# Shaping a minibinder against an Anolis ubiquitin-like protein

The starting design is a 93-residue minibinder that lays two helices across the strands and adjoining loops of its target, a ubiquitin-like domain-containing protein from Anolis. All structures and outcomes here are computed predictions, plausible but untested by experiment.

Target sequence: MAMRLHFKMLTGEVHTLTVSPNHTMWEVKVLLERKMGCRRYHQKLAAEAGSGIDLRDASSVASCGLHSGDTLALLVKVEEPIPIFLRNDRGHLRAYQVMPSEAVADFKARVQQQEHVQAGQYWLLYEGKPLENGSLADYGIAPEGTIYLKLRVRGG

Starting binder: QSKSDKIFKEFLEQFKLYLKKFKKGGLHSPSGRKKYERFKKKVYKFMRVFNIDGFPEVERLLKRVEKKDDKKDDKDDKDDDDDDKKKKKRKKQ

Predicted structure:
């Protein structure tokens, strides 16, 4: 059954979504991201009728005790760019300004353009972990942290 | 860093951004004062809903805006009569 939920920001601005009781709060945040352009990772939701703060992402709309017509408070984080470094396979160090929420795929596209490498020919490492999916923040990349570019060995 | 600390920092940044709109002298008219009082109610509701401890800091910032209003000229008393997006009456008298 479709449900209508209202999302109220501190300004009083209201956004309305039609959702399913079976949607998870994560899926609701994805829908809000589509509608508003704010990253799902930066959204905090709390029910006005309930006592739960920052509703769990894995919880369904129904399990949070929400009903059609309910209003949730929406808080969106302000994010600042951070400086990081990229060290290529030749030892050269280049500075980048990144948003922690930047998708790894988007960051890789910037690296490909700046470092003249092609998709599939390299990987990026931070503290020994390859960057593959999600955001830079998912890997705990700190300000002034160093990401290492490694070329893939052909035929190995 | 706890969830409460992150939520408080995010709230405070948003609160300060929106409070700036009222620092532009929006308190001089009955319409502007009404919008400010609604904003204050929303702020306290948000703090309760998000379980934010910071009432003294928020009150200090609110009172600072209120004190500055006592010294302002009444030249700019009109922004927007209506908070509701469905009703667009942006008239200056």

On the binder's first helix, F11 rests against target L10 and L75. On the second, F46 and F50 cover the strands around target K8, A46 and A73. Each trial makes one or more swaps in the incumbent, the best binder so far.

## The L10 loop and neighboring strands

How would the binder fare with K to T at position 42? Likely far better than the starting design, and this variant becomes the incumbent. The lysine lies against target G12, whereas threonine meets target L10. A short side chain with a methyl group may suit this spot better than a long, charged one.

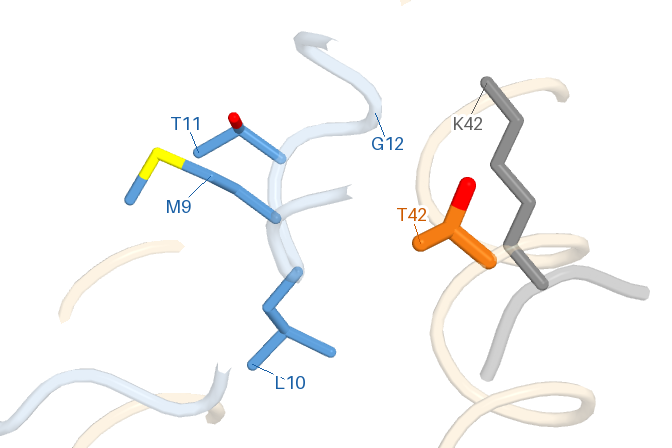
K to T at position 42, with the old side chain in gray, the new in orange, and target M9, L10, T11 and G12 in blue. In every panel, a dashed line is a polar contact in that particular model; only those that persist from model to model count as bonds in the text.

Would you keep F to H at position 11 together with F to Y at position 50? Drop them; predicted binding suffers greatly. Both phenylalanines touch target L75, and the variant cannot be placed reliably on the target. Burying polar groups on this greasy surface may be costly, though neither swap can be blamed alone.

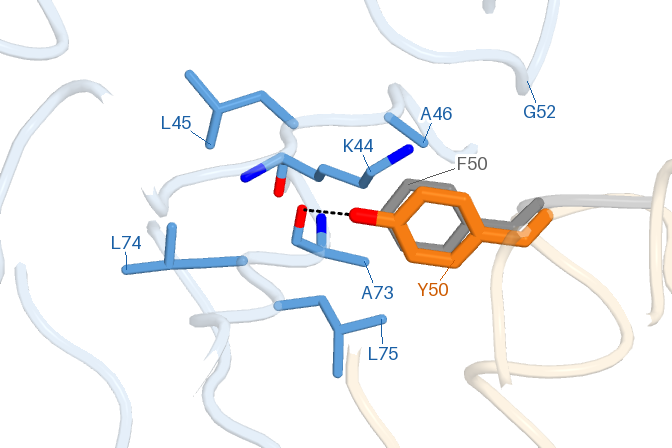
F to Y at position 50, near target K44, A46, A73 and L75.

Would the binder hold on more firmly with K to E at position 3, Y to H at position 18 and R to P at position 48? Yes, a firmer hold is predicted, and all three carry forward. Position 3 goes from no lasting contact to a salt bridge with target K44. Histidine keeps the tyrosine's contact with target T11 but gives up L10, while position 48 stays off the interface.

Binder R38, F39 and T42 also gain contacts with target G12, L10 and K8, respectively. The charge pairing or a closer seating of the second helix could explain the gain, but no swap is isolated.

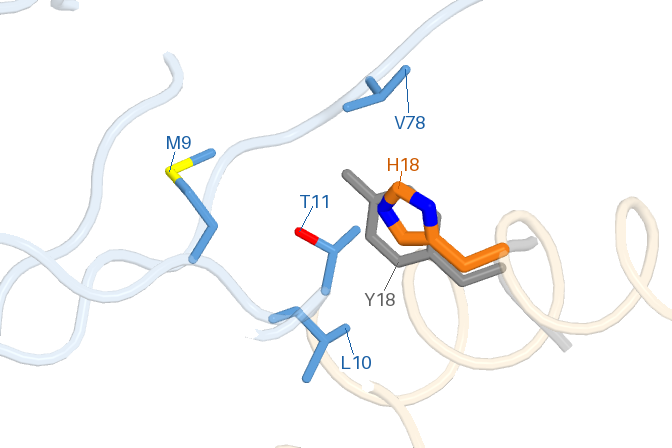
Y to H at position 18, near target L10, T11 and V78.

Does F to L at position 39 make the binder stickier? No, it is predicted to be less sticky, so the incumbent stays. Either residue touches target L10, but with leucine here, binder F11 loses its own contact with L10. The larger ring may help organize the surrounding packing.

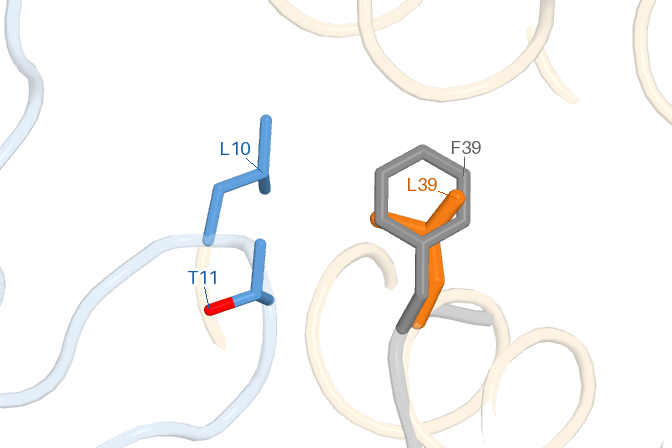
F to L at position 39, beside target L10 and T11.

How would E to R at position 3 and F to Q at position 15 fare together? Likely far worse than the incumbent, which stays. No dependable bound arrangement emerges. Arginine replaces the acidic partner of target K44 with a like charge. Binder F15 only grazes target L10, so glutamine might instead unsettle the binder's own packing. Either could contribute.

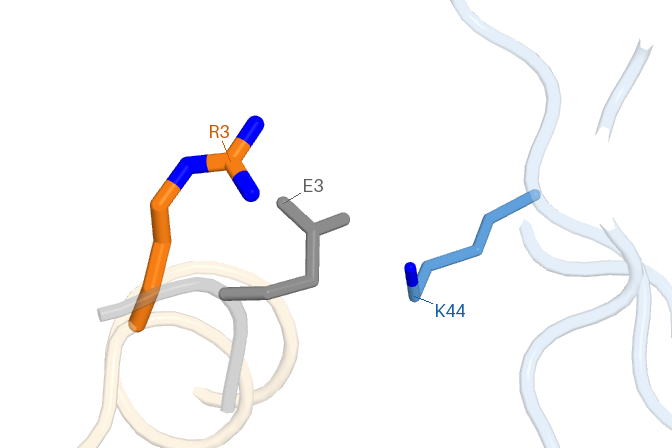
E to R at position 3, with target K44.

## The middle of the second helix

Would you keep F to N at position 46? Drop it; binding is expected to fall sharply. The ring spans target K8, M9, L10, A73, L74 and L75, while the asparagine variant has no convincing docked position. A small polar amide probably cannot replace such broad hydrophobic cover.

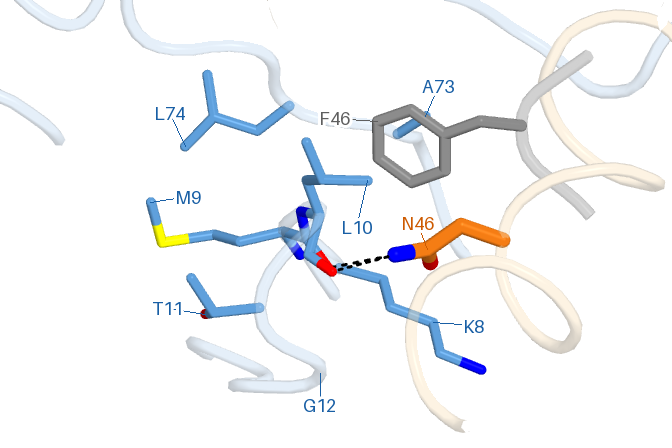
F to N at position 46, near target K8, M9, L10, A73 and L74.

Would T to F at position 42 give a firmer hold? No, the modelled hold is far weaker, and threonine stays. It nestles among target K8, L10 and G12, whereas phenylalanine leaves the binder's placement uncertain. With lysine also faring poorly, this site seems to have room only for something compact.

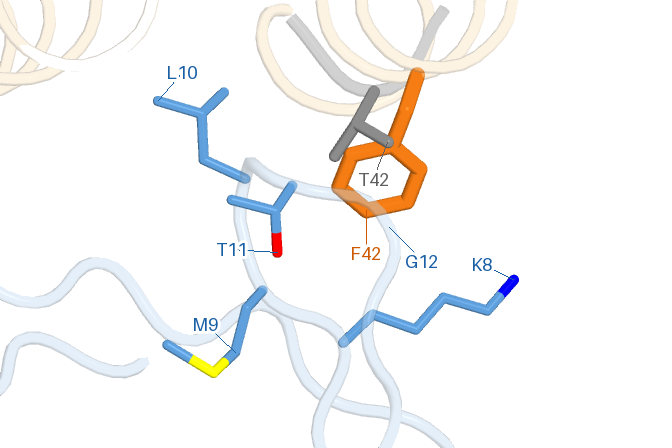
T to F at position 42, near target K8, L10 and G12.

Do I to T at position 7 and F to R at position 46 make the binder stickier? No, far less sticky by prediction, and both are discarded. Binder I7 leans on target K44 and F46 covers the central strands; the variant's contacts cannot be trusted. Losing the ring is a plausible cause, given the asparagine trial, but position 7 may matter too.

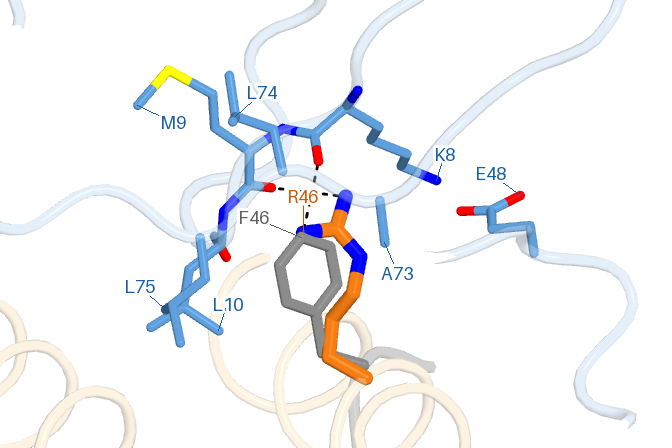
F to R at position 46, near target K8, L10, E48, A73 and L75.

## The rim and its supporting residues

How would the binder fare with Q to S at position 14 and K to D at position 45? Likely better, and it becomes the incumbent. Glutamine lies along target L75 through V78, a stretch serine only brushes. Binder K45 sits near the similarly charged target K8, while aspartate makes no persistent contact. Relief of repulsion is a reasonable guess, though the swaps are not tested separately.

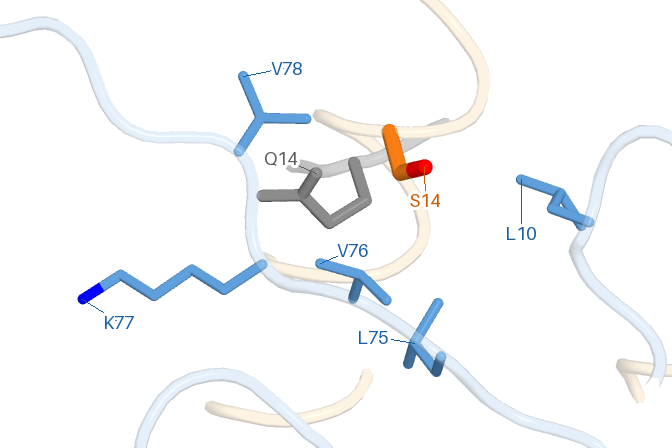
Q to S at position 14, near target L10, L75, V76 and V78.

Would you keep N to Q at position 51? Either way; predicted binding hardly shifts, so the incumbent stands. The longer glutamine reaches target I53 where asparagine has no stable partner, but this peripheral touch apparently adds little.

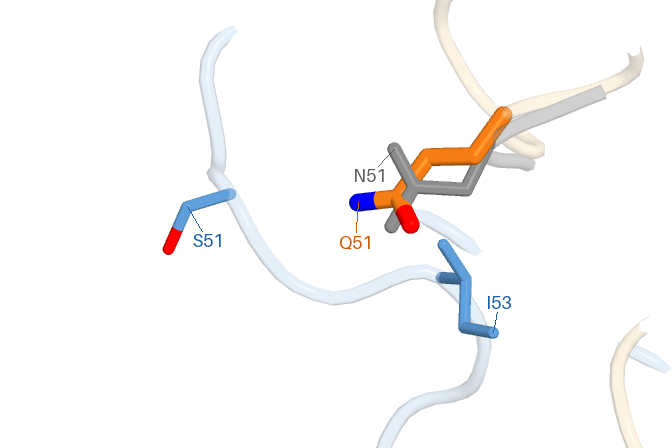
N to Q at position 51, with target S51 and I53.

Would the hold be firmer with E to D at position 10, V to T at position 43 and V to I at position 49? No, it is computed to be about as firm, and none carries forward. Aspartate keeps the contact with target K77 but loses a salt bridge to K44, and threonine skims target L10 where valine packs closely. Isoleucine adds target A73, while binder F46 and F50 lose target L75 and L45, respectively. Gains and losses may cancel.

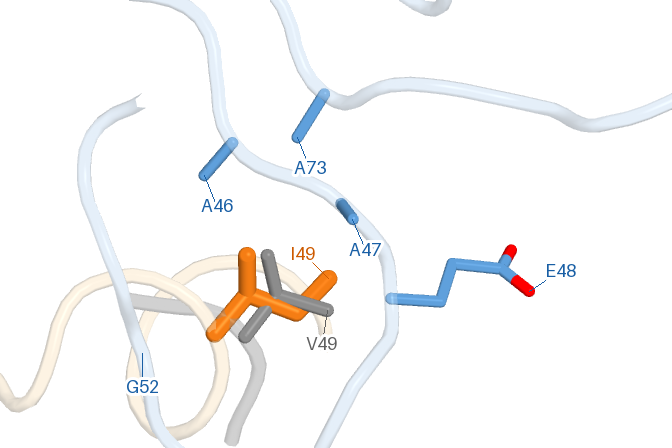
V to I at position 49, near target A46, E48 and A73.

Do E to H at position 13, F to A at position 39 and V to I at position 49 make the binder stickier? No, it is expected to be much less sticky, so the incumbent remains. Histidine meets target V78 more fully, alanine touches target T11 instead of L10, and isoleucine trades target E48 for A73. Binder F46 and F50 lose the same contacts as in the preceding, neutral trial, which also includes I49. Suspicion therefore falls on the missing F39 ring, without proof.

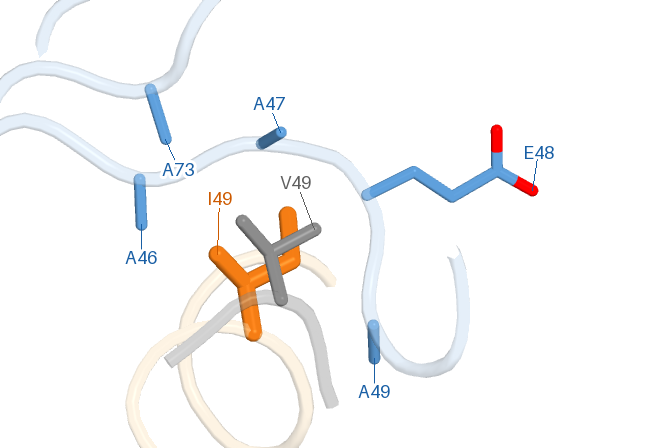
V to I at position 49, with target A46, A47, E48 and A73.

How would E to D at position 10, E to R at position 13 and L to F at position 17 fare? Likely on par with the incumbent, which is retained. Aspartate again loses the bridge to target K44. Arginine rests on target V78, which glutamate only grazes, and phenylalanine takes over leucine's contact with that valine. This edge appears tolerant.

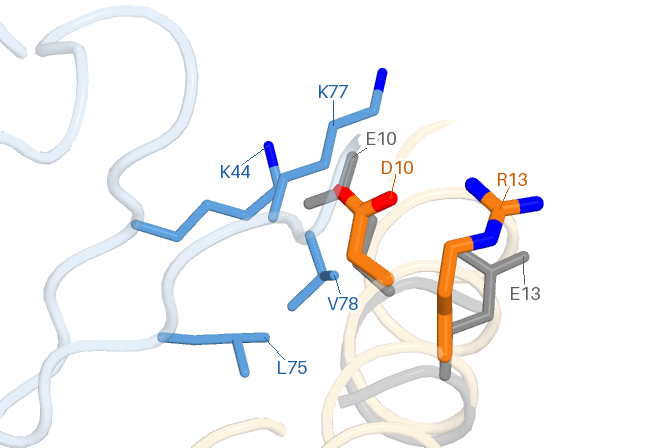
E to D at position 10 and E to R at position 13, with target K44, L75, K77 and V78.

## The L10 flank and the binder's tail

Would you keep F to I at position 39 with K to L at position 91? Drop them; modelled binding suffers. Isoleucine touches target T11 rather than L10, and although binder H18 picks up L10, binder F46 loses target L75. Position 91 engages nothing on the target before or after, so the lost ring is the likelier cause.

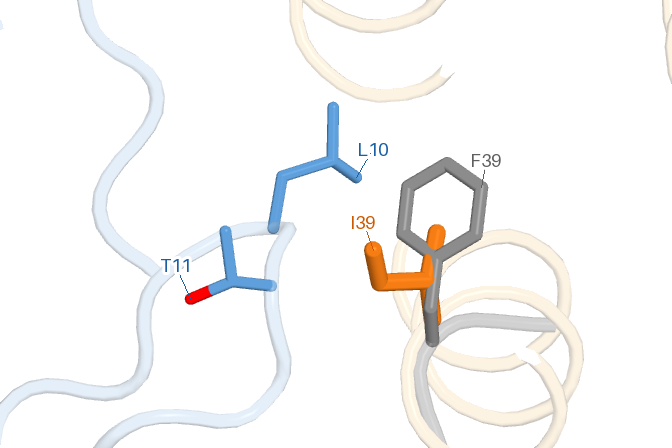
F to I at position 39, beside target L10 and T11.

Would K to R at position 92 tighten the hold? No, the predicted hold is much the same, and lysine stays. Neither side chain settles against the target, and the tail keeps its charge.

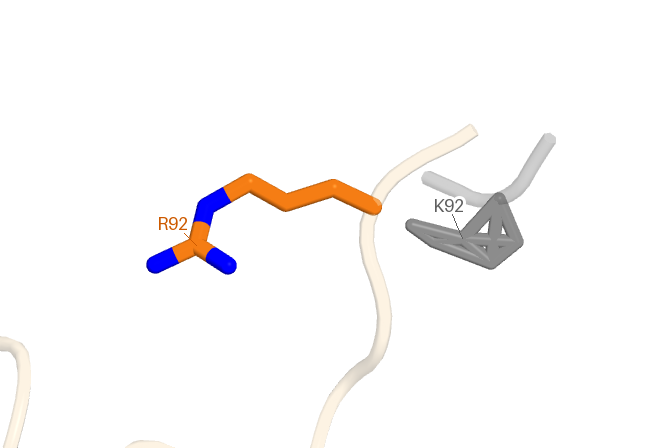
K to R at position 92, with the old binder overlaid on the new pose and no target residue near enough to draw.

## The whole interface

The best design, predicted to bind far better than the start, carries E3, S14, H18, T42, D45 and P48, and its interface is modelled with confidence.

Final binder: QSESDKIFKEFLESFKLHLKKFKKGGLHSPSGRKKYERFKKTVYDFMPVFNIDGFPEVERLLKRVEKKDDKKDDKDDKDDDDDDKKKKKRKKQ

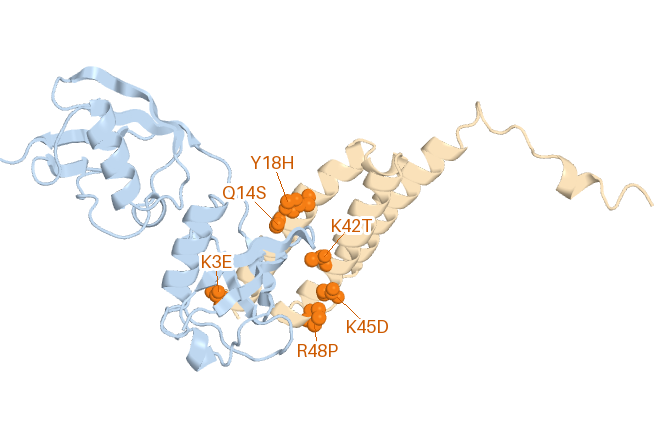
The final complex, with the target in pale blue, the binder in pale orange and side chains that differ from the start as orange spheres.

What does this target want from a binder? The predictions favor phenylalanines over its hydrophobic patch around L10, A73 and L75. The evidence is clearest at binder positions 46 and 39, while 11 and 50 are tested only together. They also favor a compact threonine at 42 and, more tentatively, acidic rather than basic residues at 3 and 45, near the target's lysines. Binder positions 10, 13, 17 and 51 look more forgiving. The changes to avoid are polar replacements for the central rings, smaller aliphatic residues at 39, and long or bulky side chains at 42.